Biochemist: Which surface does this 70-residue minibinder cover on the Methanobacterium DUF1697 domain-containing protein?

The target is MTTYISMVRGINVGSKRIKMADLRDIYTFLGFKPVKTYIQSGNVIFKSNIDDPDELGQRIAQKIFETYNYHVEIVIRTMEELKTVVQSCPFGNKEVEYLHVTFLSAIPGGDRVRSIDMENINGIKSTEEFKLLSKEIYLYLPEGYGRTKLNNNFFEKKLGLNATTRNWKTVNKLLEIAESL

The starting binder is NNYAMGEILTREQAQAVVMELGRKKKKKGVPPIFTIRMFNRLAEKPEQTMAGIMKELKKAVKEAAREAAQ

Modelled complex:
């Protein structure tokens, strides 16, 4: 039985409202238990015997659609993947309050990765930094996430993938919850 | 689907009744979250009569409808 972290994109930040108790009930209905949520932003930690994260994501997204008529994107990691994400952070000398992680739905193609590296070079006067490693983009944003151009839409457009971002505090809390599930 | 009110249903039978009625109520605009709530609750309860299931279902439908009106 594998422990997963799913990040349901775009709920409770606009018109797509889901109560956390009901979100947990959806996962329970699908057989994904035990289940916990963290805050109201679609962070759901659960166990399943299903080894295919694409199948998990599809089942969850379909049930949310059947229940609410919301189209949502879901990014999934195993607990072990999230542990590696935390251990691999390249910004060890930066203040953690300025750190974010953008989680990608897949490993981006090599041409797309090179395009992103060129954008980083062209931004040499910015106080912001980012580093793409595997399926994650680490962000150092000293002026905050709300003012950055380095948001989900920017990376999705450049990489052709779905993206969702969490601050460093949330990433570590999700791992803590997963380790204790 | 046409159980007598005194008939005791298995958890699987009760869940099937809830899912069928959920489809009908969804067509009438009742939010289908009550179906999921009831499905999960029935998995954790002793087997019940059809009458007991219908009583709990009425409560679940009312709650979901009230929440949607807020």
């Amino acid at each position: 039985m594998t422990t997963y972290i799913s990040m349901v994109r775009g709920i409770n930040v606009g018109s797509k409202r889901i109560k956390m108790a009901d979100l947990r009930d959806i996962y329970t209905f699908l057989g994904f238990k035990p289940v916990k949520t963290y805050i109201q932003s679609g962070n759901v930690i659960f166990k399943s015997n299903i080894d295919d994260p694409d199948e998990l994501g599809q089942r969850i997204a379909q049930k949310i659609f059947e229940t609410y008529n919301y189209h949502v994107e879901i990014v999934i990691r195993t607990m072990e993947e999230l542990k590696t994400v935390v251990q691999s952070c390249p910004f060890g000398n930066k203040e953690v309050e300025y750190l974010h992680v953008t989680f990608l739905s897949a490993i981006p193609g090599g041409d797309r990765v090179r395009s992103i590296d060129m954008e980083n070079i062209n931004g040499i006067k910015s106080t912001e930094e980012f580093k793409l490693l595997s399926k994650e983009i680490y962000l150092y944003l000293p002026e905050g996430y709300g003012r950055t151009k380095l948001n989900n839409n920017f990376f999705e457009k450049k990489l052709g993938l779905n993206a969702t971002t969490r601050n460093w505090k949330t990433v570590n809390k999700l791992l803590e919850i997963a380790e204790s599930l | 689907n046409n159980y007598a009110m005194g008939e005791i249903l298995t958890r699987e039978q009760a869940q099937a009744v809830v899912m069928e009625l959920g489809r009908k109520k969804k067509k009438k605009g009742v939010p289908p979250i009550f179906t999921i709530r009831m499905f999960n609750r029935l998995a954790e309860k002793p087997e019940q009569t059809m009458a007991g299931i219908m009583k709990e279902l009425k409560k679940a439908v009312k709650e979901a409808a009230r929440e949607a009106a807020q």

Structural biologist: It covers a mostly helical patch, where target Ile26 and Phe29 lie between acidic Asp22 and Asp25 and a stretch running from Lys63 to Thr67. Every structure here is computed, and every effect on binding is a model's judgement rather than a measurement.

Biochemist: Each trial mutates the incumbent, the best binder so far. Should phenylalanine in place of Tyr3, with valine in place of Ile36, be considered a gain-of-binding variant?

Structural biologist: No, it is predicted to lose binding. Position 3, in a loop, makes no lasting contact either way. Ile36, on the binder's second helix, rests against target Asp25, Ile26, Phe29, Lys63 and Thr67, while valine reaches only the first two. The shorter side chain is the likely cause, though the mutations come together.

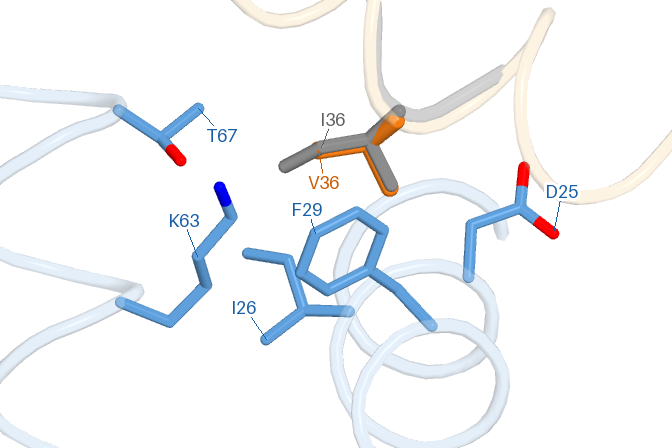
Valine in place of Ile36 near target Asp25, Ile26, Phe29, Lys63 and Thr67, with the old side chain gray, the new orange and target residues blue. Here and below, any dashes link polar atoms that lie close in one sampled model; the text counts only contacts that most of the models share.

Biochemist: Would you expect tyrosine in place of Arg37 to destabilise the complex?

Structural biologist: Yes, it is likely destabilised severely, and the model finds no reliable pose. This second-helix arginine forms a salt bridge with target Asp22, despite sitting near positive Lys19. Uncharged tyrosine cannot supply that pairing, which may explain the loss.

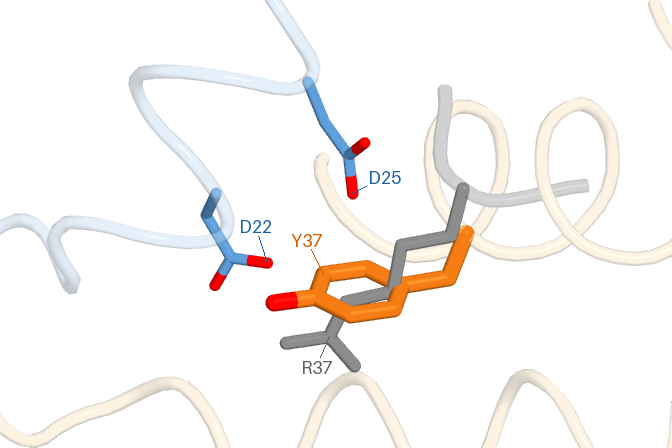
Tyrosine in place of Arg37, overlaid on the earlier pose, near target Asp22 and Asp25.

Biochemist: With histidine in place of Asn40, is binding stronger or weaker?

Structural biologist: Much weaker in the prediction, with no dependable placement. Asn40, on the same helix, hydrogen-bonds to target Asp25's side chain and the backbones of Asp25 and Phe29, and touches Thr28 and Phe29. A bulkier ring probably cannot reproduce the small amide's geometry.

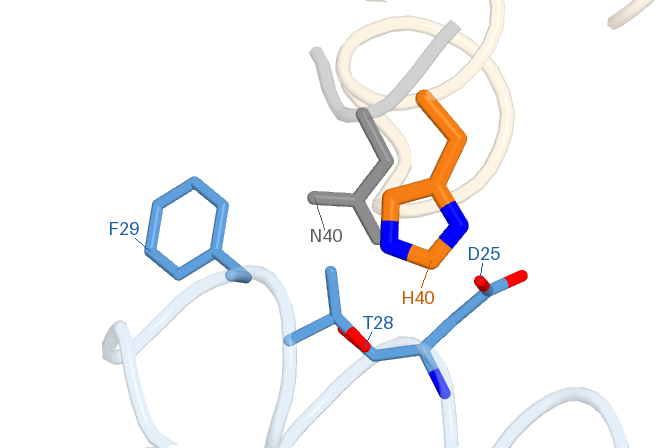
Histidine in place of Asn40, overlaid on the earlier pose, near target Asp25, Thr28 and Phe29.

Biochemist: If we put tyrosine in place of Lys25, do we lose affinity?

Structural biologist: No, we are predicted to gain it, so this becomes the incumbent. Neither side chain at this position in the binder's first helix keeps hold of the target, so contacts don't explain the gain.

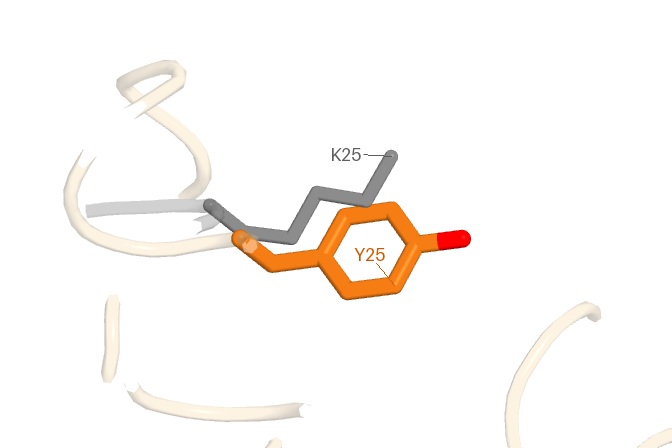
Tyrosine in place of Lys25, with no target residue nearby.

Biochemist: With leucine in place of Met19 and alanine in place of Glu67, should we expect the binder to improve?

Structural biologist: No, expect a steep decline. Leucine, on the first helix, still meets target Phe29 as methionine does. Alanine, on the third, gives up glutamate's salt bridge to target Lys19, along with its unfavorable proximity to Asp22. The lost bridge or leucine's different shape could be responsible.

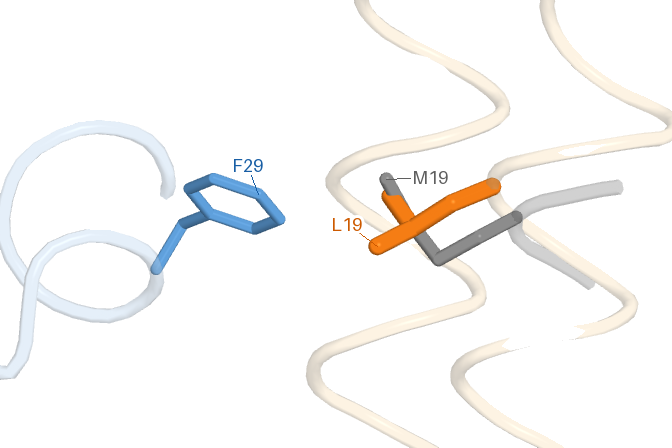
Leucine in place of Met19, beside target Phe29.

Biochemist: Does glutamate in place of Ile8 count as a gain-of-binding variant?

Structural biologist: No, modelled binding falls. This binder loop position has no stable target contact before or after, leaving the cause unclear.

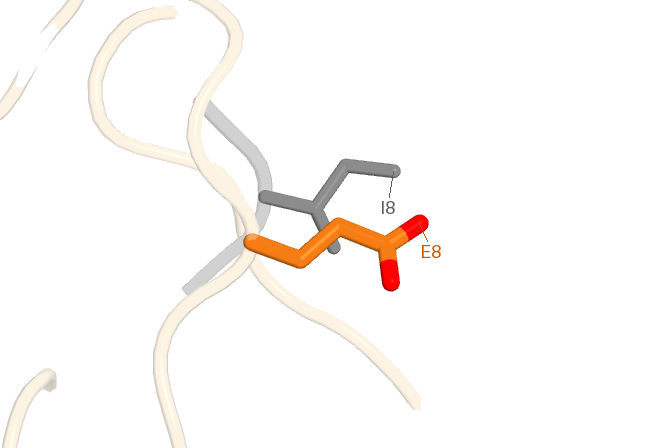
Glutamate in place of Ile8, with no target residue nearby.

Biochemist: Would glycine in place of Pro46 destabilise the complex?

Structural biologist: No, stability likely stays the same, and the incumbent stands. Neither loop residue engages the target. Elsewhere, binder Gln15 picks up target Phe29, while binder Ile36 lets go of Lys63.

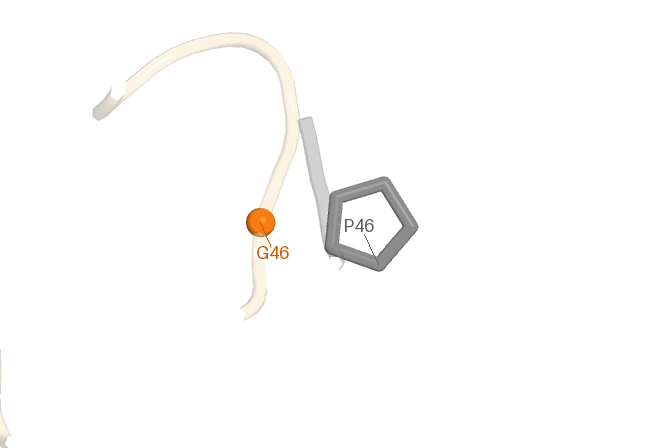
Glycine in place of Pro46, with no target residue nearby.

Biochemist: Is binding stronger or weaker with methionine in place of Ile36?

Structural biologist: Far weaker, the model predicts. Methionine keeps target Ile26, Phe29, Lys63 and Thr67 but loses Asp25, and binder Pro32 and Ile33 slip off Thr67. Together with the valine result, this suggests the site prefers isoleucine's particular length and branching.

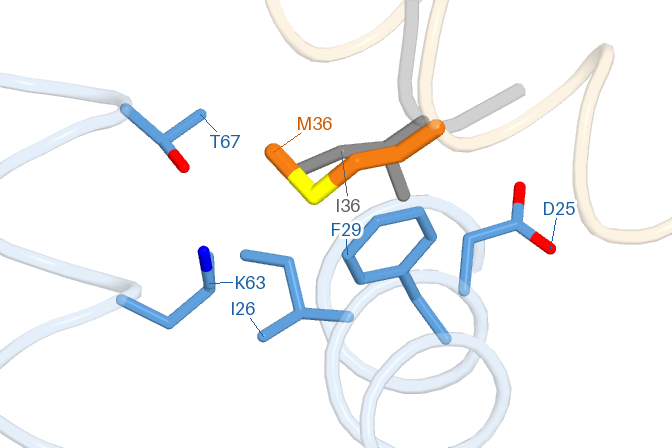
Methionine in place of Ile36, among target Asp25, Ile26, Phe29, Lys63 and Thr67.

Biochemist: Do we lose affinity with methionine in place of Leu9?

Structural biologist: No, predicted affinity rises, and the mutation is carried forward. Neither loop residue makes steady contact. Binder Gln15 now touches target Phe29 and hydrogen-bonds to its backbone, and binder Glu67 no longer crowds target Asp22. But those Gln15 contacts also appear in the previous two trials without a net benefit, so they are an incomplete explanation.

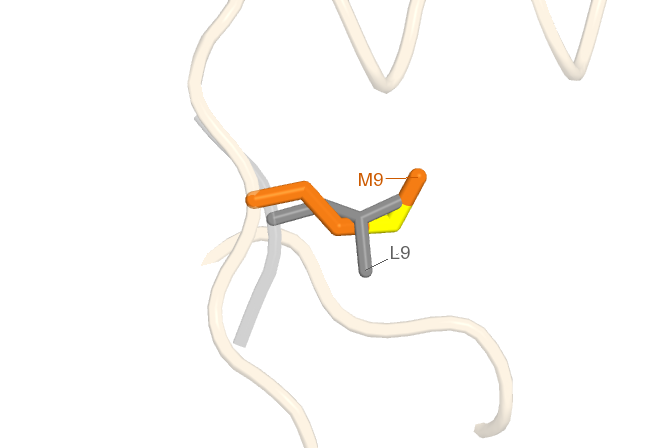
Methionine in place of Leu9, with the binders superimposed and no target residue nearby.

Biochemist: Should we expect improvement from glutamate in place of Ile8 together with tyrosine in place of Gln48?

Structural biologist: Yes, improvement is expected, and both join the incumbent. Neither loop position holds the target before or after. Binder Arg11, Val18 and Met19 gain contacts with target Gly31, Phe29 and Lys63, respectively. Binder Ile36 releases Ile26 and Lys63, and Arg37 sits clear of Lys19. Glutamate alone fares worse on an earlier incumbent, but without tyrosine alone we cannot assign credit.

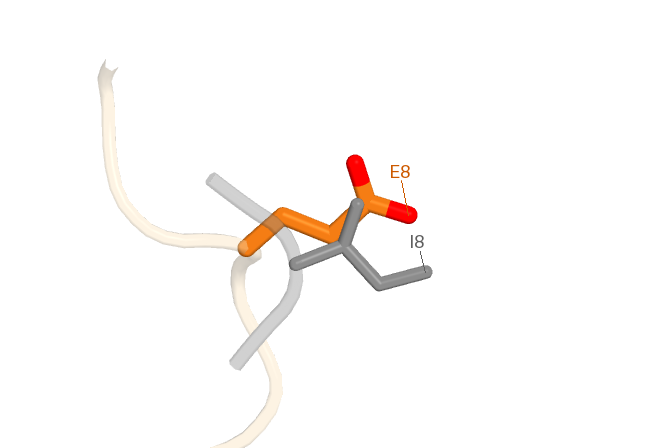
Glutamate in place of Ile8, with the binders superimposed and no target residue nearby.

Biochemist: Is arginine in place of Ile33, plus tyrosine in place of Arg41, a gain-of-binding variant?

Structural biologist: No, predicted binding drops sharply and the pose becomes uncertain. Both sit on the second helix, where Arg41 has no regular partner but Ile33 nestles against target Asp22, Ile26, Thr67 and Tyr68. A long, charged side chain may fit poorly there, although tyrosine could contribute.

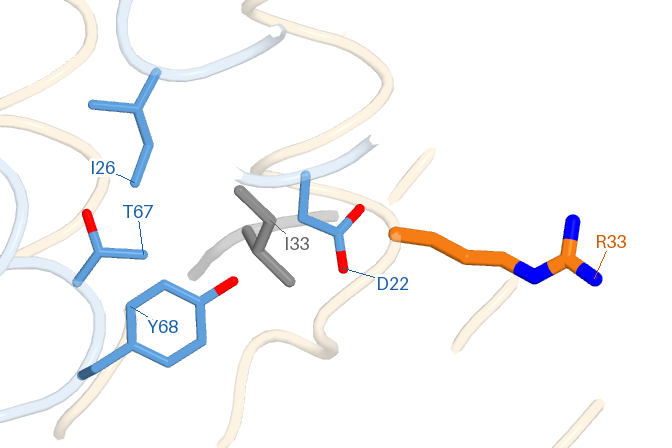
Arginine in place of Ile33, overlaid on the earlier pose, near target Asp22, Ile26, Thr67 and Tyr68.

Biochemist: Would you expect tryptophan in place of Ile33 to destabilise the complex?

Structural biologist: Yes, it is likely much less stable. Tryptophan retains target Asp22 and Tyr68 but loses Ile26 and Thr67. Binder Arg37 gains a salt bridge to target Asp25, while Asn40 loses its hydrogen bond to that side chain. Like arginine, tryptophan may be too large here.

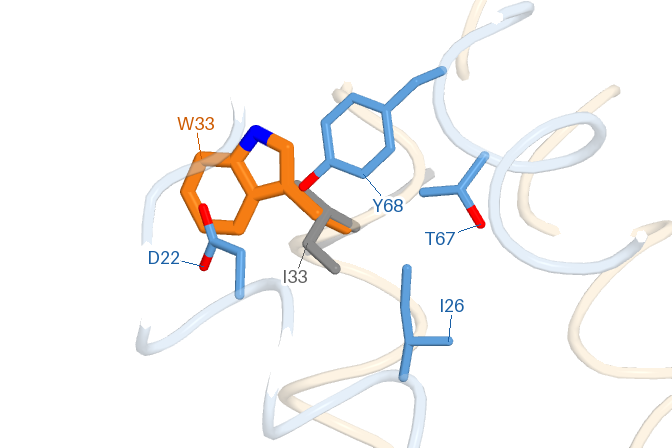
Tryptophan in place of Ile33, near target Asp22, Ile26, Thr67 and Tyr68.

Biochemist: And isoleucine in place of Phe39: stronger or weaker?

Structural biologist: Much weaker, as modelled. This second-helix position still touches target Phe29, but the binder shifts. Its Arg11 loses target Gly31 and its Gln15 loses Phe29, despite Ile36 regaining Ile26 and Glu67 regaining Lys19. Contact between the two aromatic rings may help set the binder's orientation.

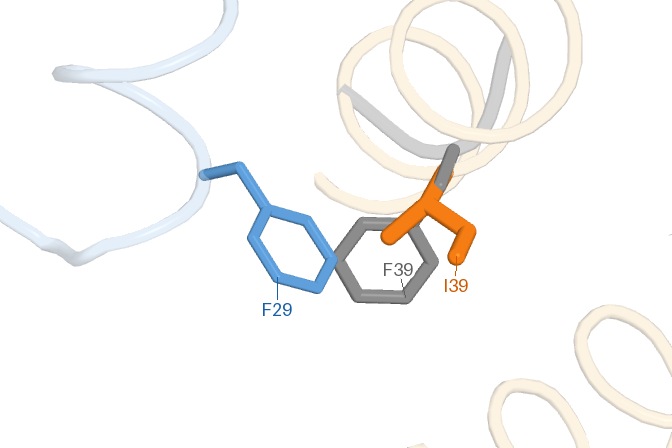
Isoleucine in place of Phe39, beside target Phe29.

Biochemist: If we put glutamate in place of both Gln15 and Arg37, do we lose affinity?

Structural biologist: Yes, computed affinity falls heavily. Glu15, on the first helix, still touches target Phe29 and gains a salt bridge to Arg59, but lacks the amide that donates a hydrogen bond to Phe29's backbone. Glu37 forfeits the Asp22 salt bridge and puts negative charge beside target Asp25. Either mutation could hurt, though the earlier tyrosine also suggests position 37 needs its positive charge.

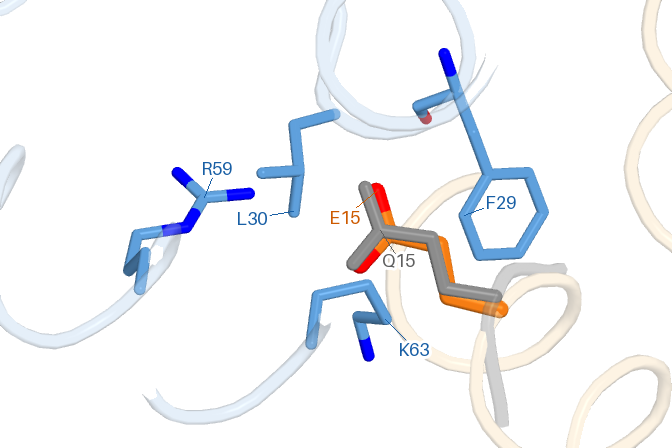
Glutamate in place of Gln15, near target Phe29, Leu30, Arg59 and Lys63.

Biochemist: Should histidine in place of Phe34 improve the binder?

Structural biologist: No, expect no meaningful change. Although on the second helix, neither residue has a persistent target contact, so the incumbent stays.

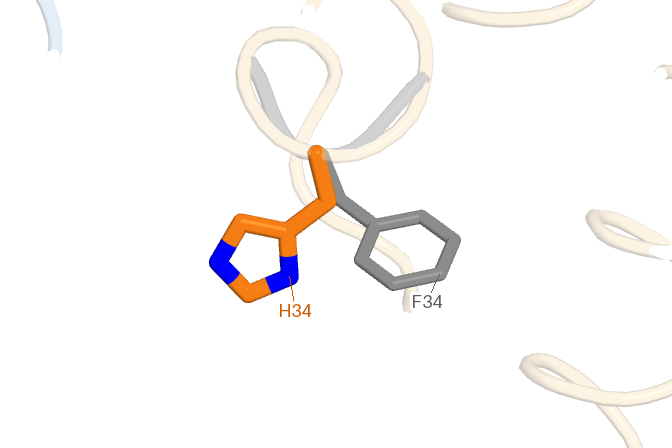
Histidine in place of Phe34, with no target residue nearby.

Biochemist: Does phenylalanine in place of Arg11 gain binding?

Structural biologist: No, the predicted effect is neutral, so it is not kept. This first-helix position keeps target Gly31 and adds Leu30, showing that extra contact need not bring a benefit.

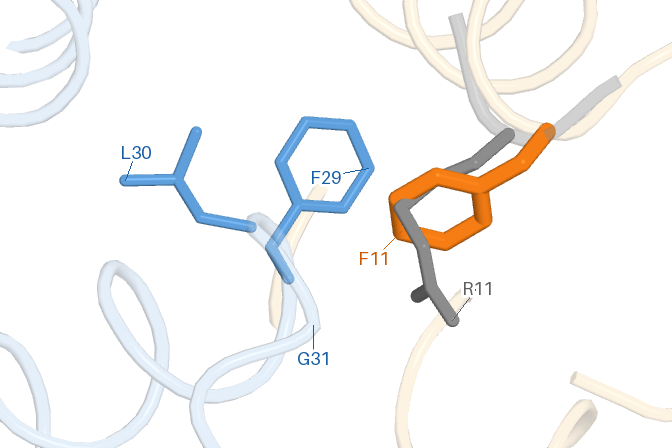
Phenylalanine in place of Arg11, near target Phe29, Leu30 and Gly31.

Biochemist: Which design comes out best overall?

Structural biologist: The one carrying Glu8, Met9, Tyr25 and Tyr48. It has a confidently modelled interface and is predicted to bind far better than the start, although none of those residues steadily touches the target.

Its sequence is NNYAMGEEMTREQAQAVVMELGRKYKKKGVPPIFTIRMFNRLAEKPEYTMAGIMKELKKAVKEAAREAAQ

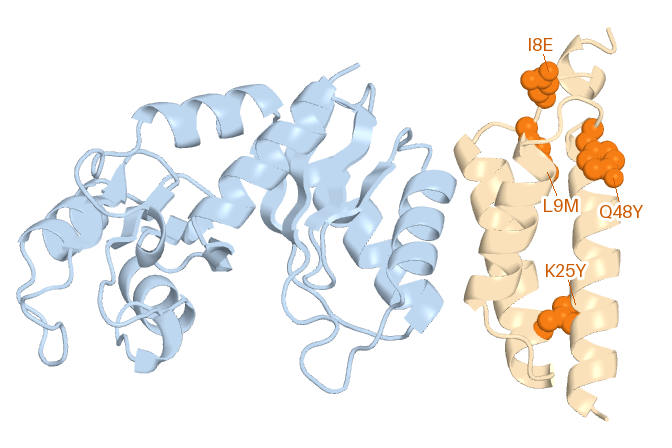
The whole final complex, with the target pale blue, the binder pale orange and the changed side chains as orange spheres.

Biochemist: So what does this target want from a binder?

Structural biologist: The predictions favor surrounding target Phe29 with the binder's aromatic Phe39, aliphatic Val18, Met19 and Ile36, and Gln15, whose amide bonds to its backbone. They favor isoleucine at binder positions 33 and 36, both against target Thr67, a positive Arg37 for target Asp22, and a compact Asn40 hydrogen-bonding to target Asp25. They argue against bulk at binder positions 33 and 40, shortening or unbranching 36, removing or reversing the charge at 37, and losing the ring at 39. The predicted gains come from keeping that core and varying positions outside it.